Side-chain substitutions in a minibinder against a Priestia WXG100 protein

A helical surface that mixes leucines and aromatic rings with lysines and glutamates poses a chemical problem: a binder has to cover the nonpolar groups while leaving the nearby charges either solvated or paired. The site considered here, on a WXG100 family type VII secretion target from Priestia, was of this kind. The sequence used may represent one domain of that protein.

Target sequence: MIDEKKLEKYKRELEDLDTLSTKLDSFISNLRAEQLLVKNKVEELTTWKSANAKDAFQQEMESYFDTFTKKIDALEKAEKEVKHAKTKVKHMMMLEEIPTGPKW

The starting design was an 85-residue minibinder that met the target with two helices.

Starting sequence: NEEEEEEEEEEEDEEEEEARRRFKKAIKRVRQLMKKMKENIKKLRKLLKQNDYKGAAEVLLQILEAVKEFVDLNREIIRILDILQ

Co-folded model of the target and the binder:
Amino acid sequence: MIDEKKLEKYKRELEDLDTLSTKLDSFISNLRAEQLLVKNKVEELTTWKSANAKDAFQQEMESYFDTFTKKIDALEKAEKEVKHAKTKVKHMMMLEEIPTGPKW
Amino acid sequence: NEEEEEEEEEEEDEEEEEARRRFKKAIKRVRQLMKKMKENIKKLRKLLKQNDYKGAAEVLLQILEAVKEFVDLNREIIRILDILQ
């Protein structure tokens, strides 16, 4: 006998996971584009009004890019976990749709 | 004209000092947002492990709000870089 209440729960969970995956993918893509935009602008700097300002600025930007990359990596890990959860929920839905209890 | 040249040089120094001040302020705020993002990403991953996908979606919305301000800060950083170049 199919448990329609449990099946409906899994369907809702899968919808939430699809939304999470889509938003995370778009979000990661946007963050990578923002990182590249700032990186390209920094690389375009060829003349500075002050050498001391240049050194201090470059140190801050290196820290910025490092921190930025770490956040992107953490979000990619979360995205992989969402994809894993989607596969797990799909398997649970398949198991729920199969008549339980071998009656052989 | 020496007076005009001195005034232009002083304005450029003041512009550079203002740009550096704006840069430090922007970077400080980016660090605060990155710290907030770190905390929310940890919450997101914890909720995923608990199979609380509705809760995870709610936390993700908070991360997206922080990113909106982060994008604005990136645009400010780019404007500052245009001044310093």

All structures were predictions, and every statement about binding rests on calculation from them rather than on measurement. Each candidate was made from the best design so far, called the reference, and compared with it. Mutations always refer to the binder.

The first candidate carried V71I in the binder's second helix, where the valine rested against target E34. It scored about level with the starting design, which remained the reference. Isoleucine met the same glutamate, so its extra methyl group apparently found nothing useful to cover.

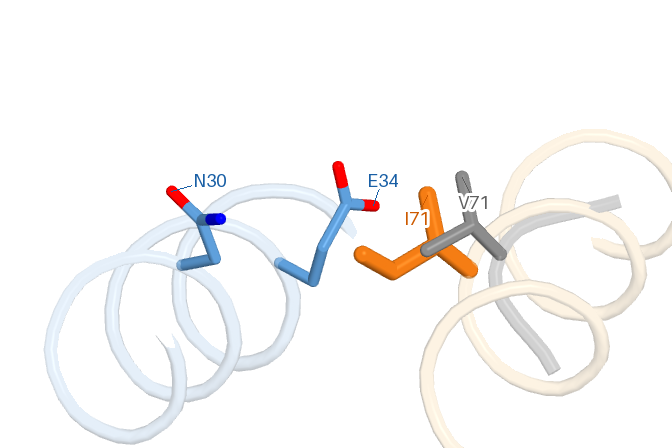
Binder mutation V71I beside target N30 and E34, with the old side chain in gray, the new one in orange and the target residues in blue. Throughout, dashed lines are the polar contacts of just the one model drawn; the text follows the consensus of the predictions, so the two can differ.

A57I enlarged a second-helix alanine that lay against target L20. The mutation was predicted to stabilize the complex, and this candidate became the reference. Isoleucine kept the L20 contact and extended to target D16 and T19. Elsewhere, binder Y53 reached target L20, binder L61 reached target K23, and the backbone of binder I83 formed a hydrogen bond with target K49, although contacts of binder I27 with target Y64 and binder I78 with target V38 were lost. The larger nonpolar side chain probably filled space that alanine had left open.

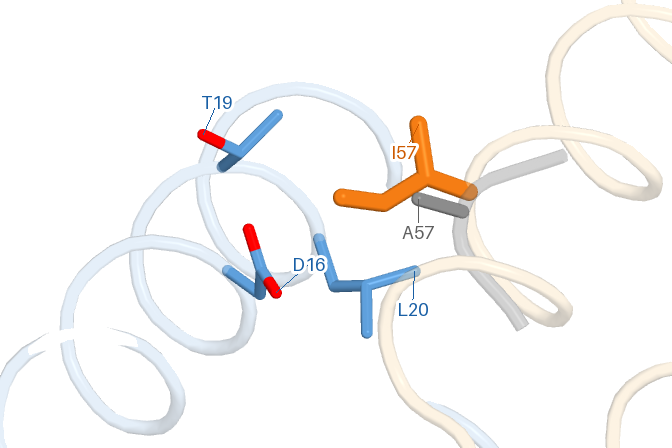
A57I with target D16, T19 and L20.

With A57I in place, Y53F removed the hydroxyl from a second-helix tyrosine that contacted target E13, L17, L20 and A85. The change was predicted to be neutral and was not retained. Phenylalanine kept the same partners, suggesting that the ring did most of the work here.

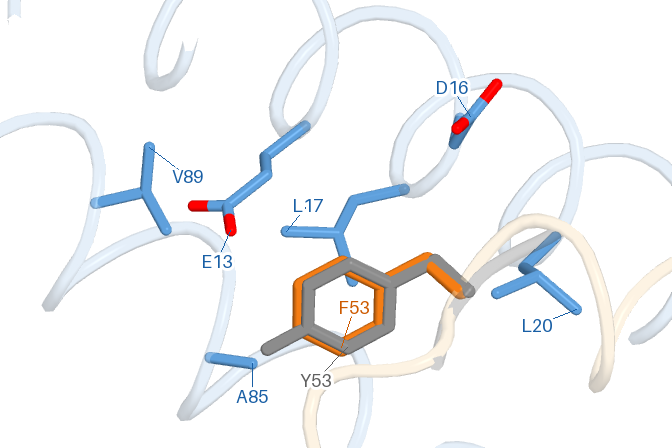
Y53F among target E13, L17, L20 and A85.

Binder F70, also in the second helix, sat against target L31, Y64 and F68, and F70I exchanged its ring for a branched aliphatic group. The calculation showed no clear preference, and the reference was kept. Of those partners, isoleucine retained only F68. Target F27 also gained a contact with binder L60 and lost one with binder V67. The contacts did not explain why reduced packing in this hydrophobic patch had no evident cost.

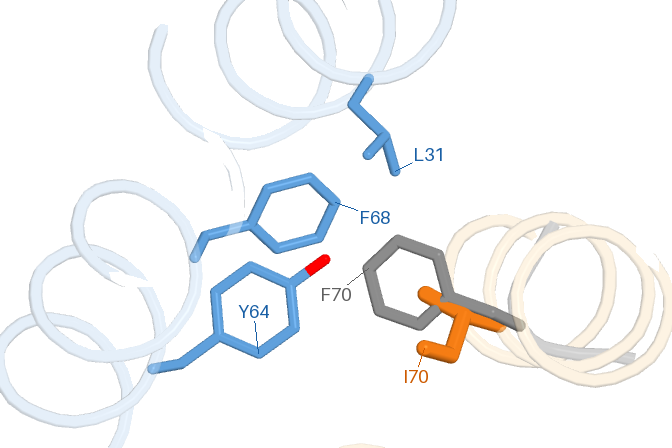
F70I facing target L31, Y64 and F68.

Y53L put leucine in place of the tyrosine that lay against target E13, L17, L20 and A85. This candidate scored below the reference and was set aside. Leucine touched target E13, D16 and L17 but no longer reached L20 or A85, and new contacts nearby, including a hydrogen bond from binder N51 to target E13, evidently did not compensate. Since phenylalanine had been tolerated, the likely deficit was the reach and flat surface of an aromatic ring.

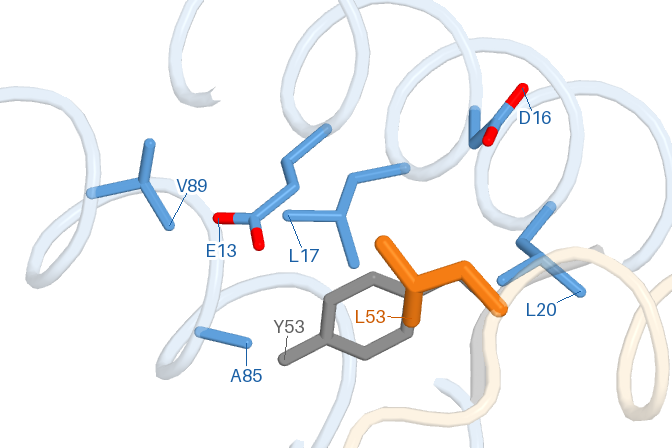
Y53L near target E13, D16, L17, L20 and A85.

In the first helix, R20K altered an arginine that leaned on target A53 and F57. The predicted stability of the complex was essentially unchanged, and arginine stayed. Lysine preserved the positive charge and the F57 contact while giving up A53, which appeared to matter little.

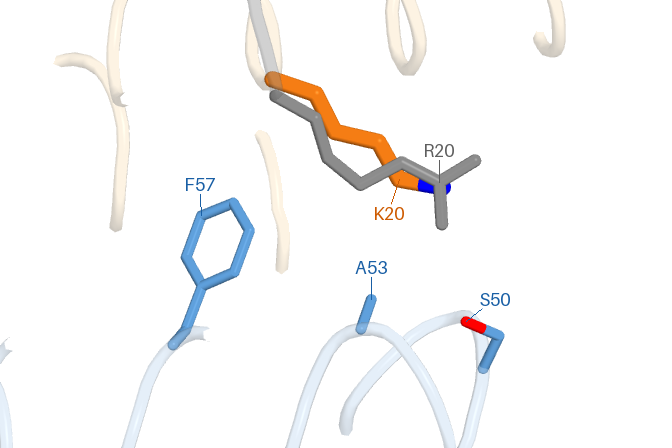
R20K alongside target S50, A53 and F57.

L44M replaced a first-helix leucine that only grazed target L20, L24 and A78. It was favored by the calculation and joined A57I in the new reference. Methionine likewise made only glancing contacts, with target L24, L75 and A78, while binder V67 lost its contact with target L31. A flexible, unbranched side chain may have fitted this nonpolar space more comfortably, but the contacts offered no clear explanation.

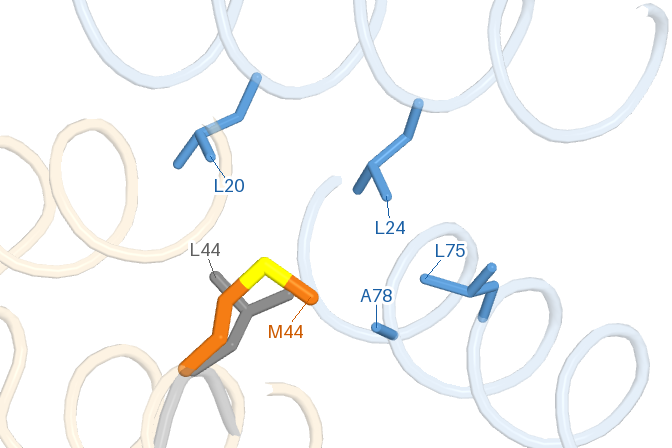
L44M with target L20, L24, L75 and A78.

M37Q introduced an amide where a first-helix methionine ran alongside target K71. The mutation was predicted to be deleterious and was not carried forward. Glutamine still contacted K71, and elsewhere binder L64 and I78 gained contacts with target K23 and V38, respectively, so lost packing was not an evident cause. Possibly methionine better suited the hydrocarbon portion of the lysine, whereas an amide paid a cost for being partly shielded from water.

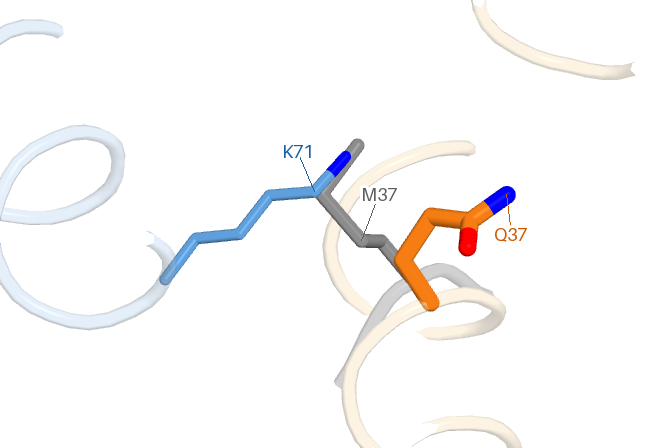
M37Q next to target K71.

Y53F was then applied to the reference containing both I57 and M44, in which the tyrosine touched target E13, L17 and A85. The candidate scored on a par with that reference, and tyrosine was kept. All of these contacts survived, again implying that the hydroxyl was dispensable.

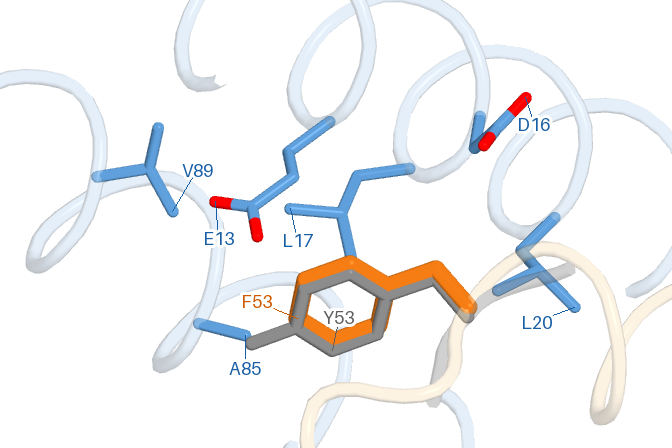
Y53F with surrounding target residues including E13, L17 and A85.

L84I changed the branching of a leucine at the end of the second helix that abutted target F57. It was neither favored nor disfavored by the calculation, leaving the reference as it was. Isoleucine also met F57, and either shape seemed adequate for covering that ring.

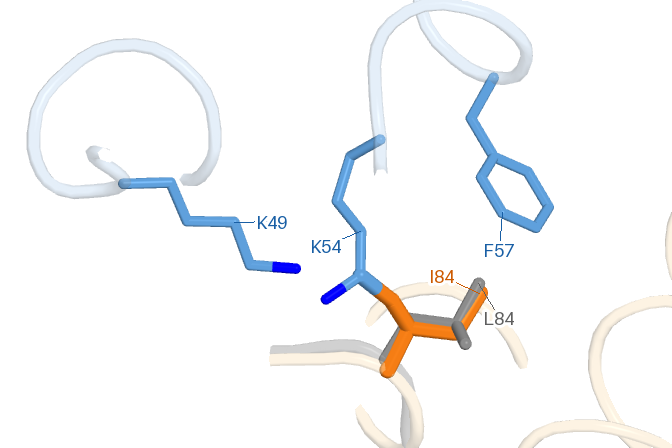
L84I near target K49, K54 and F57.

R20K was also made in the current reference, where the arginine lay against target F57. The mutation was predicted to be neutral and was not adopted. This time lysine lost the F57 contact and merely brushed target A53, suggesting that the packing of this side chain contributed little.

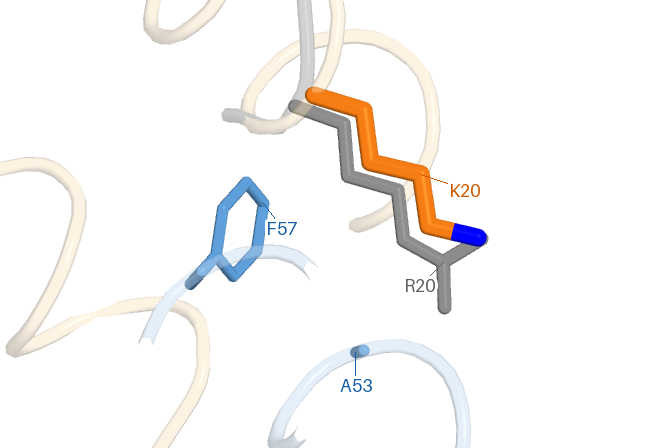
R20K beside target A53 and F57.

A56Q placed a longer, polar side chain at a second-helix alanine in contact with target L20. The candidate scored far below the reference and was discarded. Glutamine still touched L20, but the contacts of the first helix changed: binder R45 lost target A78 and came close to the like charge of target K77, while binder L48 exchanged target V82 for E81. Alanine probably occupied a tight space, in which glutamine could be accommodated only by disturbing its neighbors. Added bulk thus had opposite predicted effects at adjacent binder positions 56 and 57, although the added groups also differed in polarity.

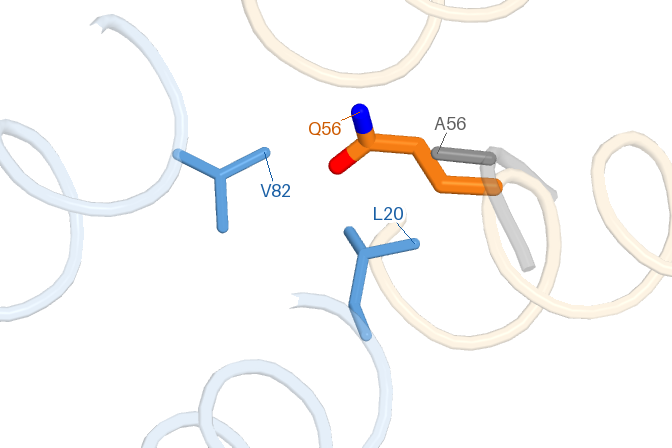
A56Q with target L20 and V82.

Y53E substituted a carboxylate for the ring that contacted target E13, L17 and A85. It was predicted to destabilize the complex severely, and the reference stood. Glutamate remained against E13 and L17 but lost A85 and brought its negative charge close to that of E13. Binder A56 also lost contact with target L20. Repulsion added to the loss of the ring would account for the series at this position, in which phenylalanine was tolerated, leucine was disfavored and glutamate was strongly disfavored.

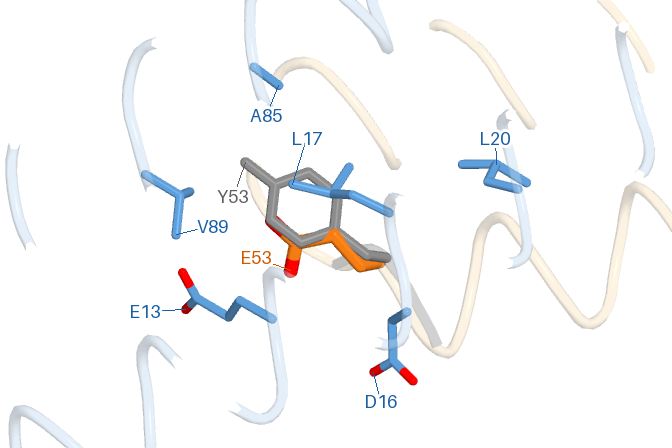
Y53E among target E13, D16, L17 and A85.

I27N changed a first-helix isoleucine that made only marginal contact with target E60, M61 and Y64. The calculation disfavored it, so isoleucine was retained. Asparagine settled against target E60 and formed a hydrogen bond with it, and binder R20 gained a hydrogen bond to target S50, but binder I77 lost its contact with target M61. Hydrogen bonds at an interface largely replace bonds to water, and here they may have been insufficient to offset the loss of nonpolar character.

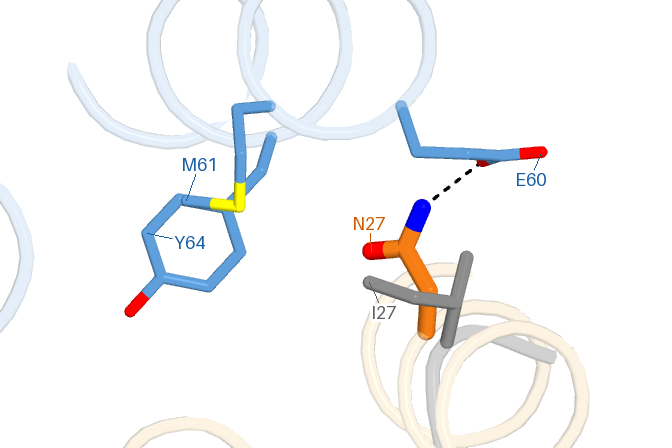
I27N facing target E60, M61 and Y64.

E16Y put an aromatic ring at a first-helix glutamate that scarcely reached target A53. The candidate scored about the same as the reference and was not taken further. Tyrosine made fuller contact with A53, but covering a small side chain at the edge of the interface presumably offered little.

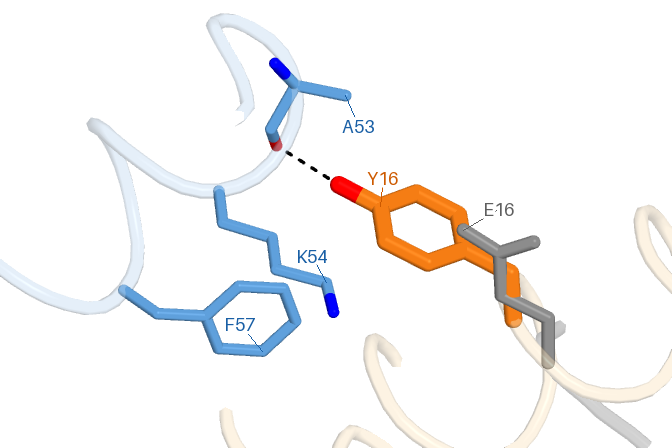
E16Y near target A53, K54 and F57.

K38Y replaced a first-helix lysine that lay beside target K71. No appreciable change in binding was predicted, and lysine remained. Tyrosine kept the K71 contact and added target A74. As at binder position 16, extra contact with an alanine seemed too minor to register.

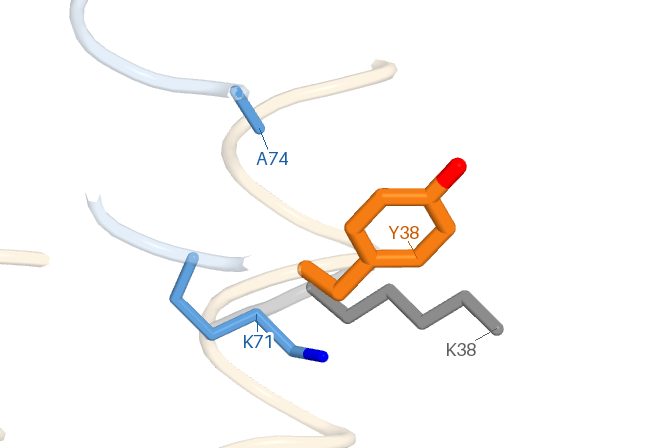
K38Y alongside target K71 and A74.

I78R introduced a long, charged side chain where a second-helix isoleucine nestled against target L37 and K41. The mutation was predicted to be strongly deleterious and was rejected. Arginine kept L37 and formed a salt bridge with target E34, but lost K41. The first helix was also affected: binder K38, R45 and L48 lost contacts with target K71, A78 and V82, respectively, although binder M44 and R45 gained others. The salt bridge probably could not repay the loss of compact nonpolar packing and the accompanying shift across the interface.

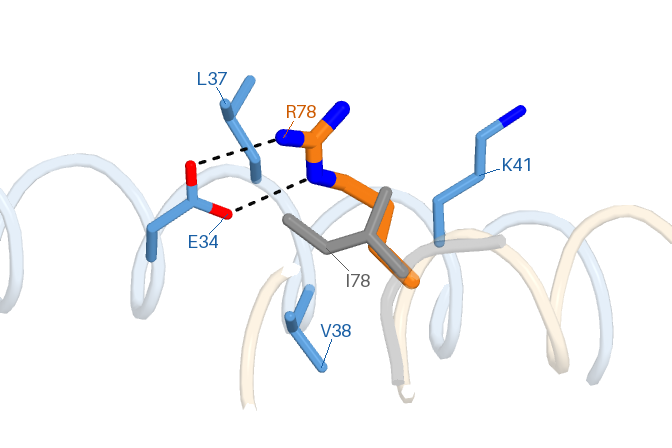
I78R with target E34, L37, V38 and K41, shown with the old binder superimposed on the new pose.

L81D placed a short acidic side chain at a second-helix leucine that contacted target K41, L45 and F57. It scored roughly level with the reference and was not adopted. Aspartate retained only F57, and binder I78 lost target L37. The contacts did not explain this tolerance, as no salt bridge with K41 appeared in place of the lost packing.

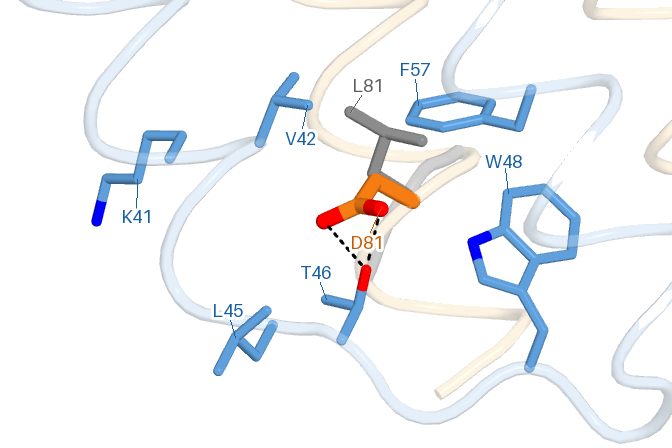
L81D amid target K41, L45, W48 and F57.

The best design overall carried A57I and L44M. It scored above the starting design, and its interface was predicted with confidence.

Final sequence: NEEEEEEEEEEEDEEEEEARRRFKKAIKRVRQLMKKMKENIKKMRKLLKQNDYKGAIEVLLQILEAVKEFVDLNREIIRILDILQ

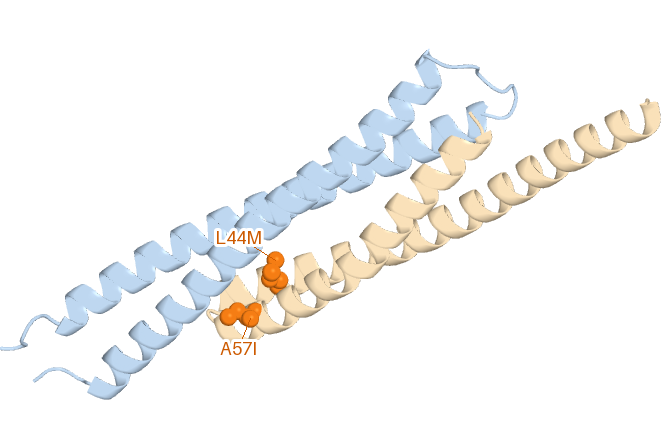
The whole final complex, with the target in pale blue, the binder in pale orange and the side chains changed by A57I and L44M as orange spheres.

Taken together, the predictions favored a binder that laid a long nonpolar face against this target, with polar partners beside it. In the final model, binder L60, I63, L64 and V67 covered the target's L20, L24 and F27 patch, while binder F23, V30, M34 and F70 covered the region of target F57, M61, Y64 and F68. Binder R31, R45, R75 and D82 formed salt bridges with target E60, E81, E34 and K41, respectively, and binder N74 was hydrogen bonded to target E34 and Y64. Of these binder positions only 70 was varied, so the importance of the others rested on the model alone.

Among the binder positions that were varied, the calculations preferred an aromatic ring at 53, a small alanine at 56 and the larger isoleucine at 57, all near the target segment from E13 to L20. They also favored methionine over leucine at 44, and nonpolar side chains over the polar or charged ones tried at 27, 37 and 78. Positions 16, 20, 38, 70, 71, 81 and 84 accepted the tested mutations without predicted gain. The predictions argued against placing an acid beside target E13, crowding binder position 56 with a long polar group, and trading the isoleucines at binder positions 27 and 78 for a hydrogen bond or salt bridge.